Client: My target is a PDZ domain-containing protein from Peronosporaceae, possibly just one domain of it: MSFLSPNDFIVESSTPLVTVKVTRSRLYLTLGVQGTLIAVTSFVQDEFGRPGEVEQSGKVFLGDVLVRINHVFILPGMTPNHVAEIVNSSPRPMALWFERASWEILDGKA

My starting design is a 90-residue minibinder: EIVIEAWLNPAQKKEFAALLEENLGEDVETIFVKFSKAEKGQVKVYVSSKDRAYLFYIRAMLRQLAEDDDDDDDDRTRVRVRVIKPKKKQ

A model of the two together, with the target as the first chain:
């Protein structure tokens, strides 16, 4: 009747997909490449010594992957400079979507 | 392989197809997308690719389609994304 293998299972990700809306022209964070992904590598302070809006939101951590800016989806292989151009040309308020890097998807553990 | 499954209503399916064409264009050849009919008028989508970074971003895209800018407590149409690990016989 049913043919079930222990290897036929479904893993649902419970990692949060977070949205942060920013109004300032600068994000006050740095992006780096982890493999082909664009991830947050550090947060920096503004000219008054304050955290940027993304850091201040409390929703985004180092290593989180930027996946969307407004209606522009980030694709594998984009460089941080390319992403910066998108940020600079995008209207404010600008919505940013981040997701935790999932090692199960990225590592291909078998 | 890792395979993403999601259930979309017809409007979400249309939007997803448009987003793929707008953002991937000819690069869409790096992923395989299949739609099939599902219960209650929904459409089931399967996405696979040899490039796991594309699967990561496509999964994020599908999740965003289910959750617009306003958080809705009604979760009748939430996209459920499933990652199926490949069988490893060797």
């Amino acid at each position: 009747m049913s043919f079930l293998s222990p290897n036929d299972f479904i893993v649902e990700s419970s990692t949060p997909l977070v949205t942060v809306k920013v109004t300032r022209s600068r994000l006050y964070l740095t992006l780096g490449v982890q493999g082909t992904l664009i991830a947050v590598t550090s947060f920096v302070q503004d000219e008054f010594g304050r955290p940027g809006e993304v850091e201040q939101s409390g929703k985004v951590f180092l290593g989180d992957v930027l996946v969307r800016i407004n209606h522009v989806f980030i694709l594998p292989g984009m460089t941080p400079n390319h992403v910066a151009e998108i940020v600079n040309s995008s209207p404010r308020p600008m919505a940013l979507w981040f997701e935790r890097a999932s090692w199960e998807i990225l590592d291909g553990k078998a | 392989e890792i395979v993403i499954e999601a259930w979309l209503n017809p409007a979400q399916k249309k939007e997803f197809a448009a987003l793929l064409e707008e953002n991937l264009g000819e690069d869409v050849e790096t992923i395989f997308v299949k739609f099939s009919k599902a219960e209650k008028g929904q459409v089931k989508v399967y996405v696979s690719s040899k490039d796991r970074a594309y699967l990561f971003y496509i999964r994020a895209m599908l999740r965003q389609l289910a959750e617009d800018d306003d958080d809705d407590d009604d979760d009748r149409t939430r996209v459920r994304v499933r990652v199926i690990k490949p069988k490893k016989k060797q």

What is the site like?

Consultant: It includes the target's D8 to V11 strand, nonpolar residues such as L37, V65, F73 and I105, and the charged E12, R68 and E99. All the structures and outcomes here are predictions, untested by experiment.

Client: Tell me whether the binder mutations L19F and F56I together affect binding.

Consultant: They don't appear to. These nonpolar swaps sit in helices 1 and 3, but neither the start nor the mutant has a reliable modelled placement, so there are no contacts to compare. The start stays.

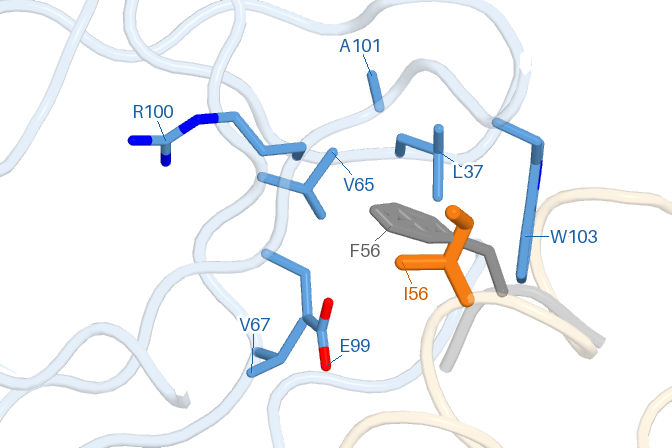
F56I near target L37, V65 and E99, with the old side chain gray, the new one orange and target residues blue. Dashes in these pictures mark polar contacts in a single prediction; the description keeps to bonds found in a majority of the models.

Client: Should I prioritize Y57V with K87R when choosing binders to make?

Consultant: Yes; predicted binding rises. The binder now takes a defined position, with V57 in helix 3 against target F73, L75 and P76. Its loop residue R87 makes no lasting contact. Compact valine may fit that nonpolar patch better than tyrosine, though neither mutation is isolated. Both enter the best design so far.

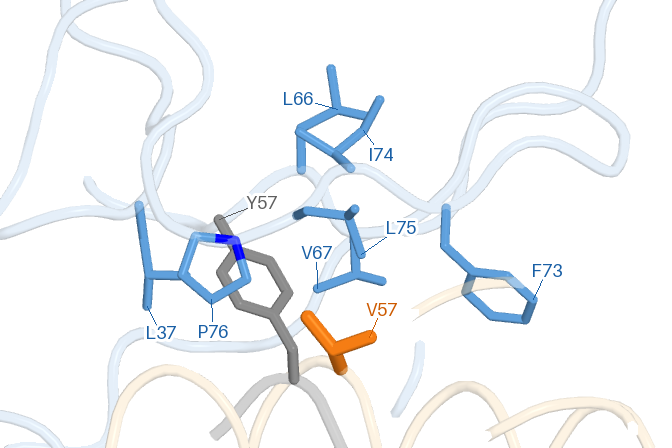
Y57V beside target F73, L75 and P76.

Client: Does F56A impair binding?

Consultant: Yes, predicted binding is severely impaired. F56 in helix 3 nestles among target L37, V65, E99, A101, I105 and L106, whereas the alanine mutant has no dependable placement. Removing the ring probably empties a largely nonpolar pocket that anchors the binder. F56 stays.

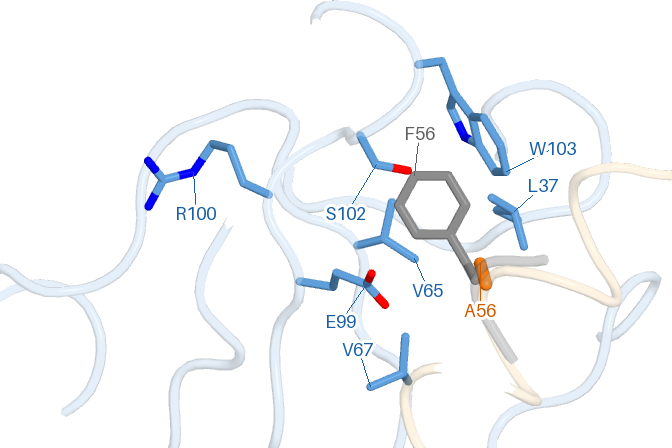
F56A among target L37, V65, V67 and E99.

Client: Can the Q64E mutant out-bind the best design so far?

Consultant: No, it is predicted to tie. Q64 in helix 3 hydrogen-bonds to target R68 and rests against R68 and F73. Glutamate forms a salt bridge with R68 instead. The charge pairing may only compensate for the lost packing, and Q64 stays.

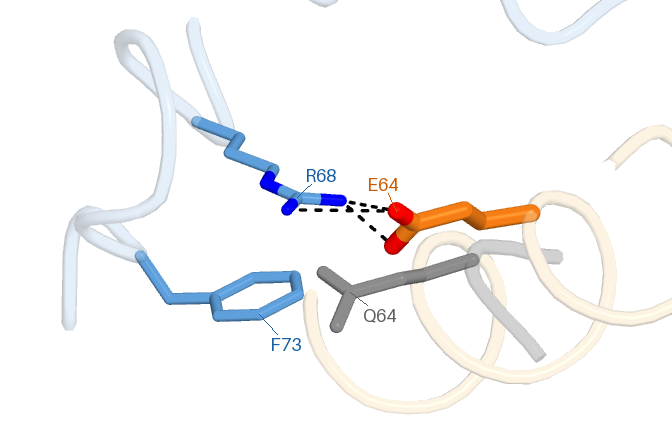
Q64E beside target R68 and F73.

Client: Predict the consequence of R52K for target engagement.

Consultant: Probably no change. R52 in helix 3 touches target I105 and G108 and hydrogen-bonds to the G108 backbone. Lysine keeps the positive charge and leans on target L106 instead, so that bond seems dispensable here. R52 is retained.

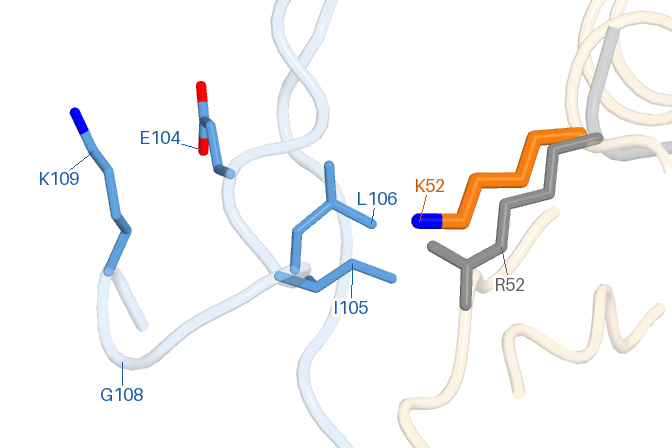
R52K near target I105, L106 and G108.

Client: Tell me whether F56Y with M61S affects binding.

Consultant: Not appreciably, by prediction. In helix 3, Y56 fills much the same pocket as phenylalanine and adds hydrogen bonds to the target backbone at E99, R100 and A101. S61 keeps methionine's contact with target F73 and hydrogen-bonds to target R68. However, the binder shifts, and its V57 leaves target L75 and P76. Gains and losses may cancel; neither mutation is kept.

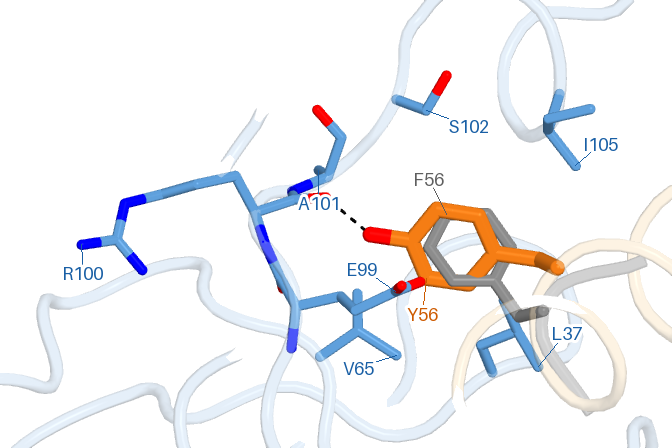
F56Y among target L37, E99, R100 and A101.

Client: Should I prioritize M61F with V81M?

Consultant: No, set them aside; predicted binding falls. M61 in helix 3 touches target F73, and V81 in strand 4 shares a backbone hydrogen bond with target S13. The mutant has no trustworthy placement. Either larger side chain might crowd the interface, but I can't separate them.

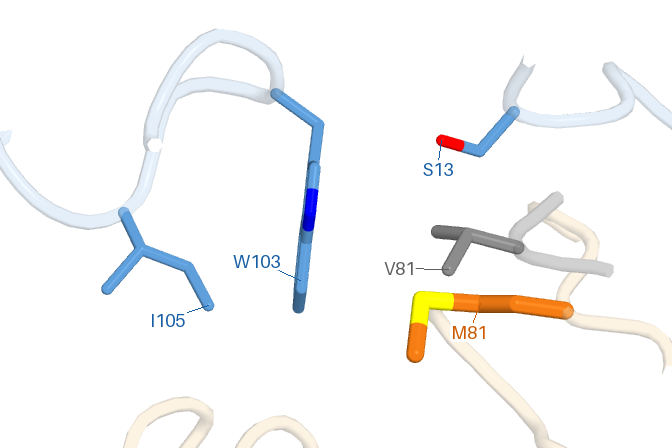
V81M near target S13, W103 and I105.

Client: Does N23H impair binding?

Consultant: No, modelled binding is left intact. Asparagine and histidine both rest against target F73 from helix 1. Binder R52 loses contact with target G108, and binder R59 its hydrogen bond to target T15, at no evident cost. N23 stays.

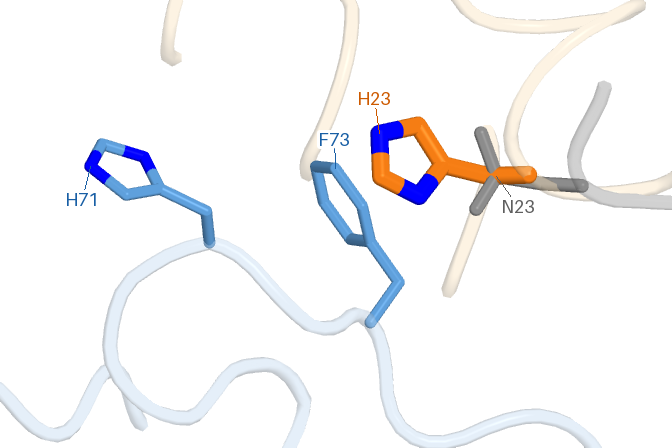
N23H beside target H71 and F73.

Client: Can R80M out-bind the best design so far?

Consultant: No, I expect a tie. R80 in strand 4 forms a salt bridge with target E12, while neutral methionine only grazes target S13. The bridge may contribute little, as is common when water competes for the charges. R80 remains.

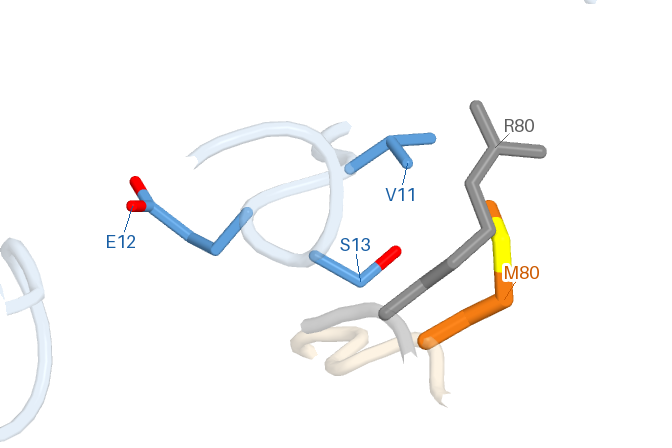
R80M near target V11, E12 and S13.

Client: Predict the consequence of N23Q with E67Q.

Consultant: Probably stronger engagement. In helix 1, Q23 keeps the contact with target F73 and adds hydrogen bonds to the backbone of target H71 and F73, plausibly through its longer reach. In helix 3, E67 lies against target W97, whereas Q67 just brushes target L17. The binder also shifts, pairing its V81 backbone with target V11. Credit can't be divided, and both mutations carry forward.

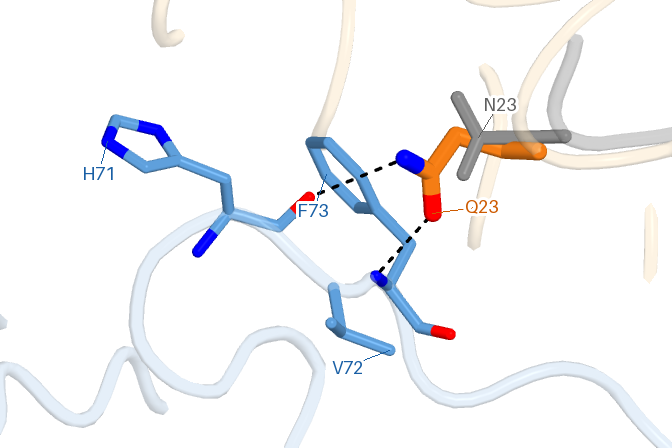
N23Q beside target H71, V72 and F73.

Client: Tell me whether I4T with L24K affects binding.

Consultant: It seems to: predicted binding weakens sharply. I4 in strand 1 and L24 in helix 1 only skim target I105 and L75, respectively, yet the mutant no longer docks convincingly. Such light contacts don't explain it; the polar replacements may disturb the binder's own core. Both are dropped.

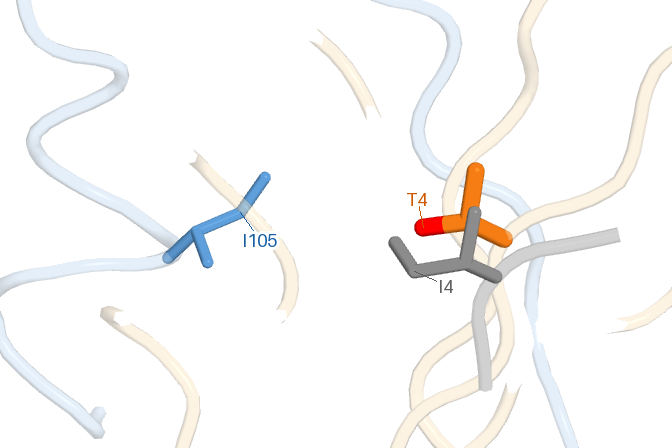
I4T near target I105.

Client: Should I prioritize F56L with R59V?

Consultant: No, leave both out; expected binding falls. In helix 3, L56 touches target E99 and A101 but loses the ring's contacts with target L37, V65, V67 and L106. V59 cannot make arginine's salt bridge to target E99, and the binder shifts. Poorer pocket filling, lost charge pairing or both could be responsible.

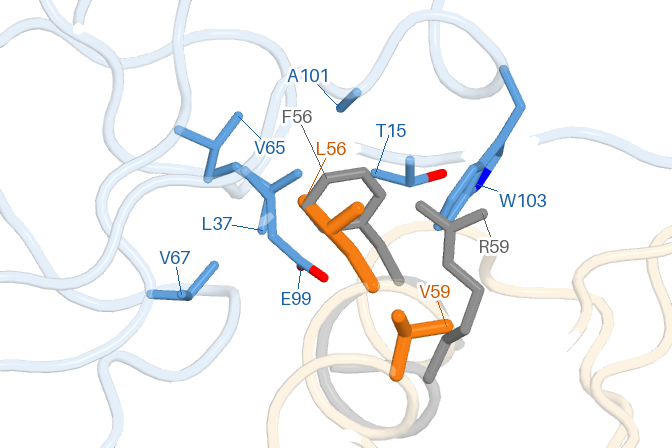
F56L and R59V near target L37, V65, V67 and E99.

Client: Does Y54L impair binding?

Consultant: No, it improves predicted binding and joins the best design so far. Both side chains meet target P76 from helix 3, so the contacts don't explain the gain. Leucine's greater preference for helices may help.

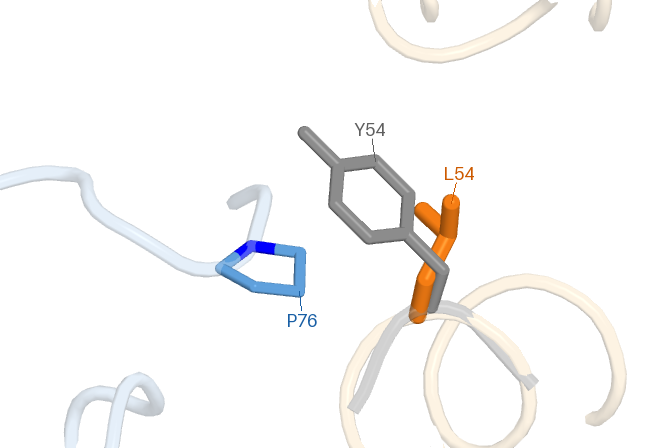
Y54L beside target P76.

Client: Can V83R out-bind the best design so far?

Consultant: Yes, it is predicted to, and it is kept. In strand 4, either residue lies against target F9 and pairs with its backbone. Elsewhere, binder A60 gains contact with target E99 and binder K85 with target N7, while binder I2 leaves target I105. The benefit may be indirect, or positive charge may suit this acidic target.

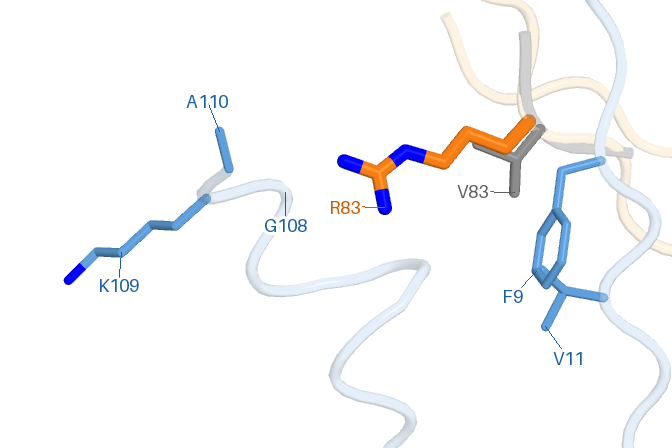
V83R near target F9 and V11.

Client: Predict the consequence of A53D with R63K.

Consultant: Probably weaker engagement, so neither is adopted. Both sit in helix 3. D53 keeps alanine's contacts with target L37 and P76 and adds hydrogen bonds to target T36. K63 preserves arginine's links to target T15, L17 and E99. Placing aspartate's charge against nonpolar residues may cost more than the new bonds repay, but this pair can't assign blame.

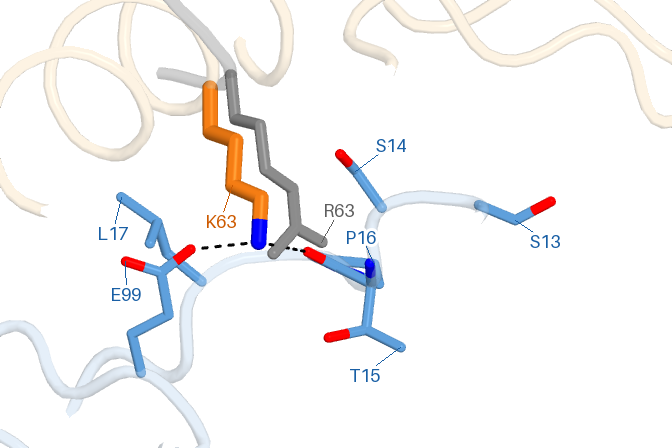
R63K near target T15, P16, L17 and E99.

Client: Tell me whether K50P affects binding.

Consultant: It seems to: modelled binding weakens. Neither residue at this loop position keeps in touch with the target, so contacts offer no explanation. Proline's rigid backbone might distort the approach to helix 3. K50 stays.

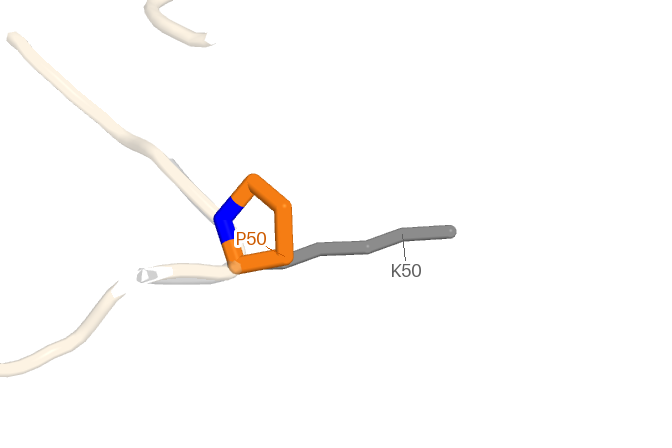
K50P, with no target residue near enough to draw.

Client: Should I prioritize K13V with R59K?

Consultant: No; predicted binding falls, and neither is kept. Position 13 in helix 1 has no persistent target contact either way. In helix 3, K59 retains arginine's salt bridge to target E99 and its contact with target I105. The contacts leave the decline unexplained, and either mutation could cause it.

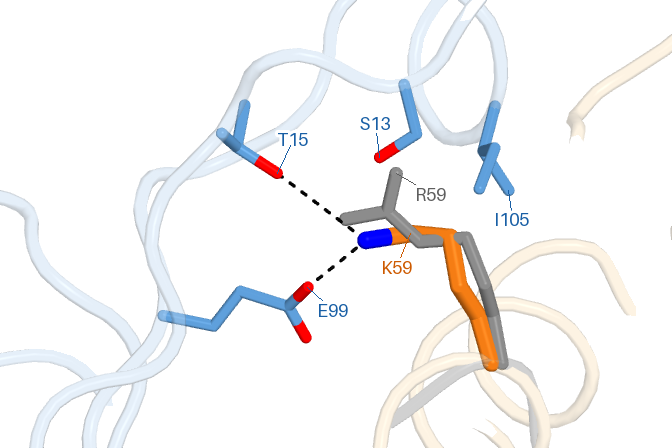
R59K near target E99 and I105.

Client: Does R63K alone impair binding?

Consultant: Yes, it is predicted to. Lysine in helix 3 still bonds to the target's T15 backbone, touches L17 and bridges to E99, and even adds a hydrogen bond to target S13. However, binder A60 loses contact with target E99, as it does when A53D accompanies R63K. Arginine's broad, flat charged group may seat the helix better, so A53D needn't be the cause of that earlier decline. R63 stays.

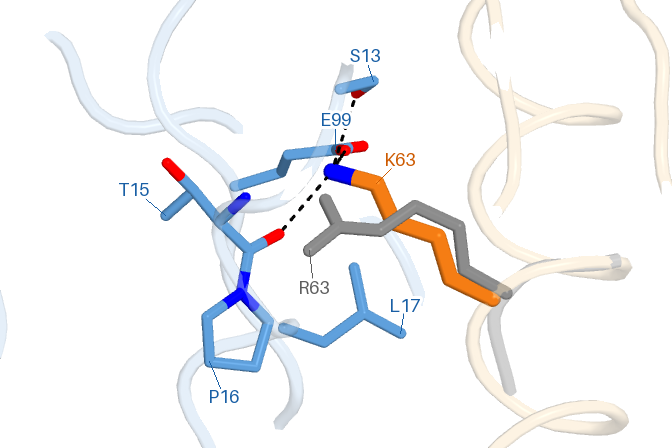
R63K beside target S13, T15, L17 and E99.

Client: Can A53D with I84E out-bind the best design so far?

Consultant: No, it is expected to fall short. D53 in helix 3 again hydrogen-bonds to target T36 while lying against target L37 and P76. In strand 4, E84 loses isoleucine's faint contact with target N7 and D8. Burying aspartate may be costly, or target D8 may repel the glutamate. Neither is isolated, and neither is kept.

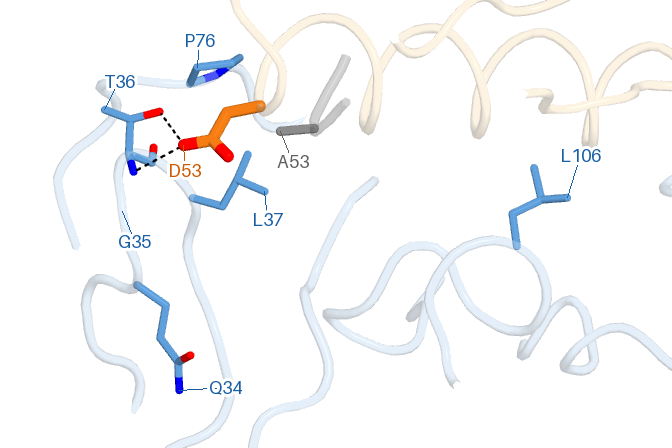
A53D near target T36, L37 and P76.

Client: Which design is best overall?

Consultant: The one carrying N23Q, Y54L, Y57V, E67Q, V83R and K87R. It has a confidently modelled interface and is predicted to bind far better than the start: EIVIEAWLNPAQKKEFAALLEEQLGEDVETIFVKFSKAEKGQVKVYVSSKDRALLFVIRAMLRQLAQDDDDDDDDRTRVRVRRIKPRKKQ

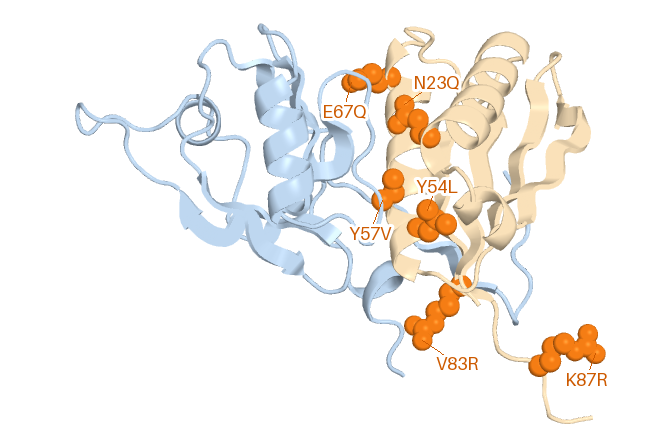
The final complex, with the target pale blue, the binder pale orange and side chains that differ from the start as orange spheres.

Client: What does this target want from a binder?

Consultant: The predictions favor an interface built around helix 3, with an aromatic residue at binder position 56 filling the pocket around target L37, V65, V67 and I105. Phenylalanine serves, and tyrosine appears tolerated alongside M61S. They favor aliphatic side chains at binder 54 and 57 against target P76, with V57 also meeting target F73. Near target E99, arginine beats lysine at binder 63 and is the safer choice at 59, where the evidence comes only from paired mutations.

On the flanks, the favored design uses Q23 to reach the target backbone at H71 and F73, and pairs the backbone of its V81, R83 and K85 with target V11, F9 and N7. Arginine is preferred to valine at 83.

The predictions argue against alanine at binder 56 and proline at 50. Less certainly, because the mutations come in pairs, they disfavor leucine at 56, polar residues at 4 and 24, extra bulk at 61 and 81, and acidic residues at 53 and 84. An added hydrogen bond or salt bridge does not reliably improve predicted binding, so check what packing is given up for it.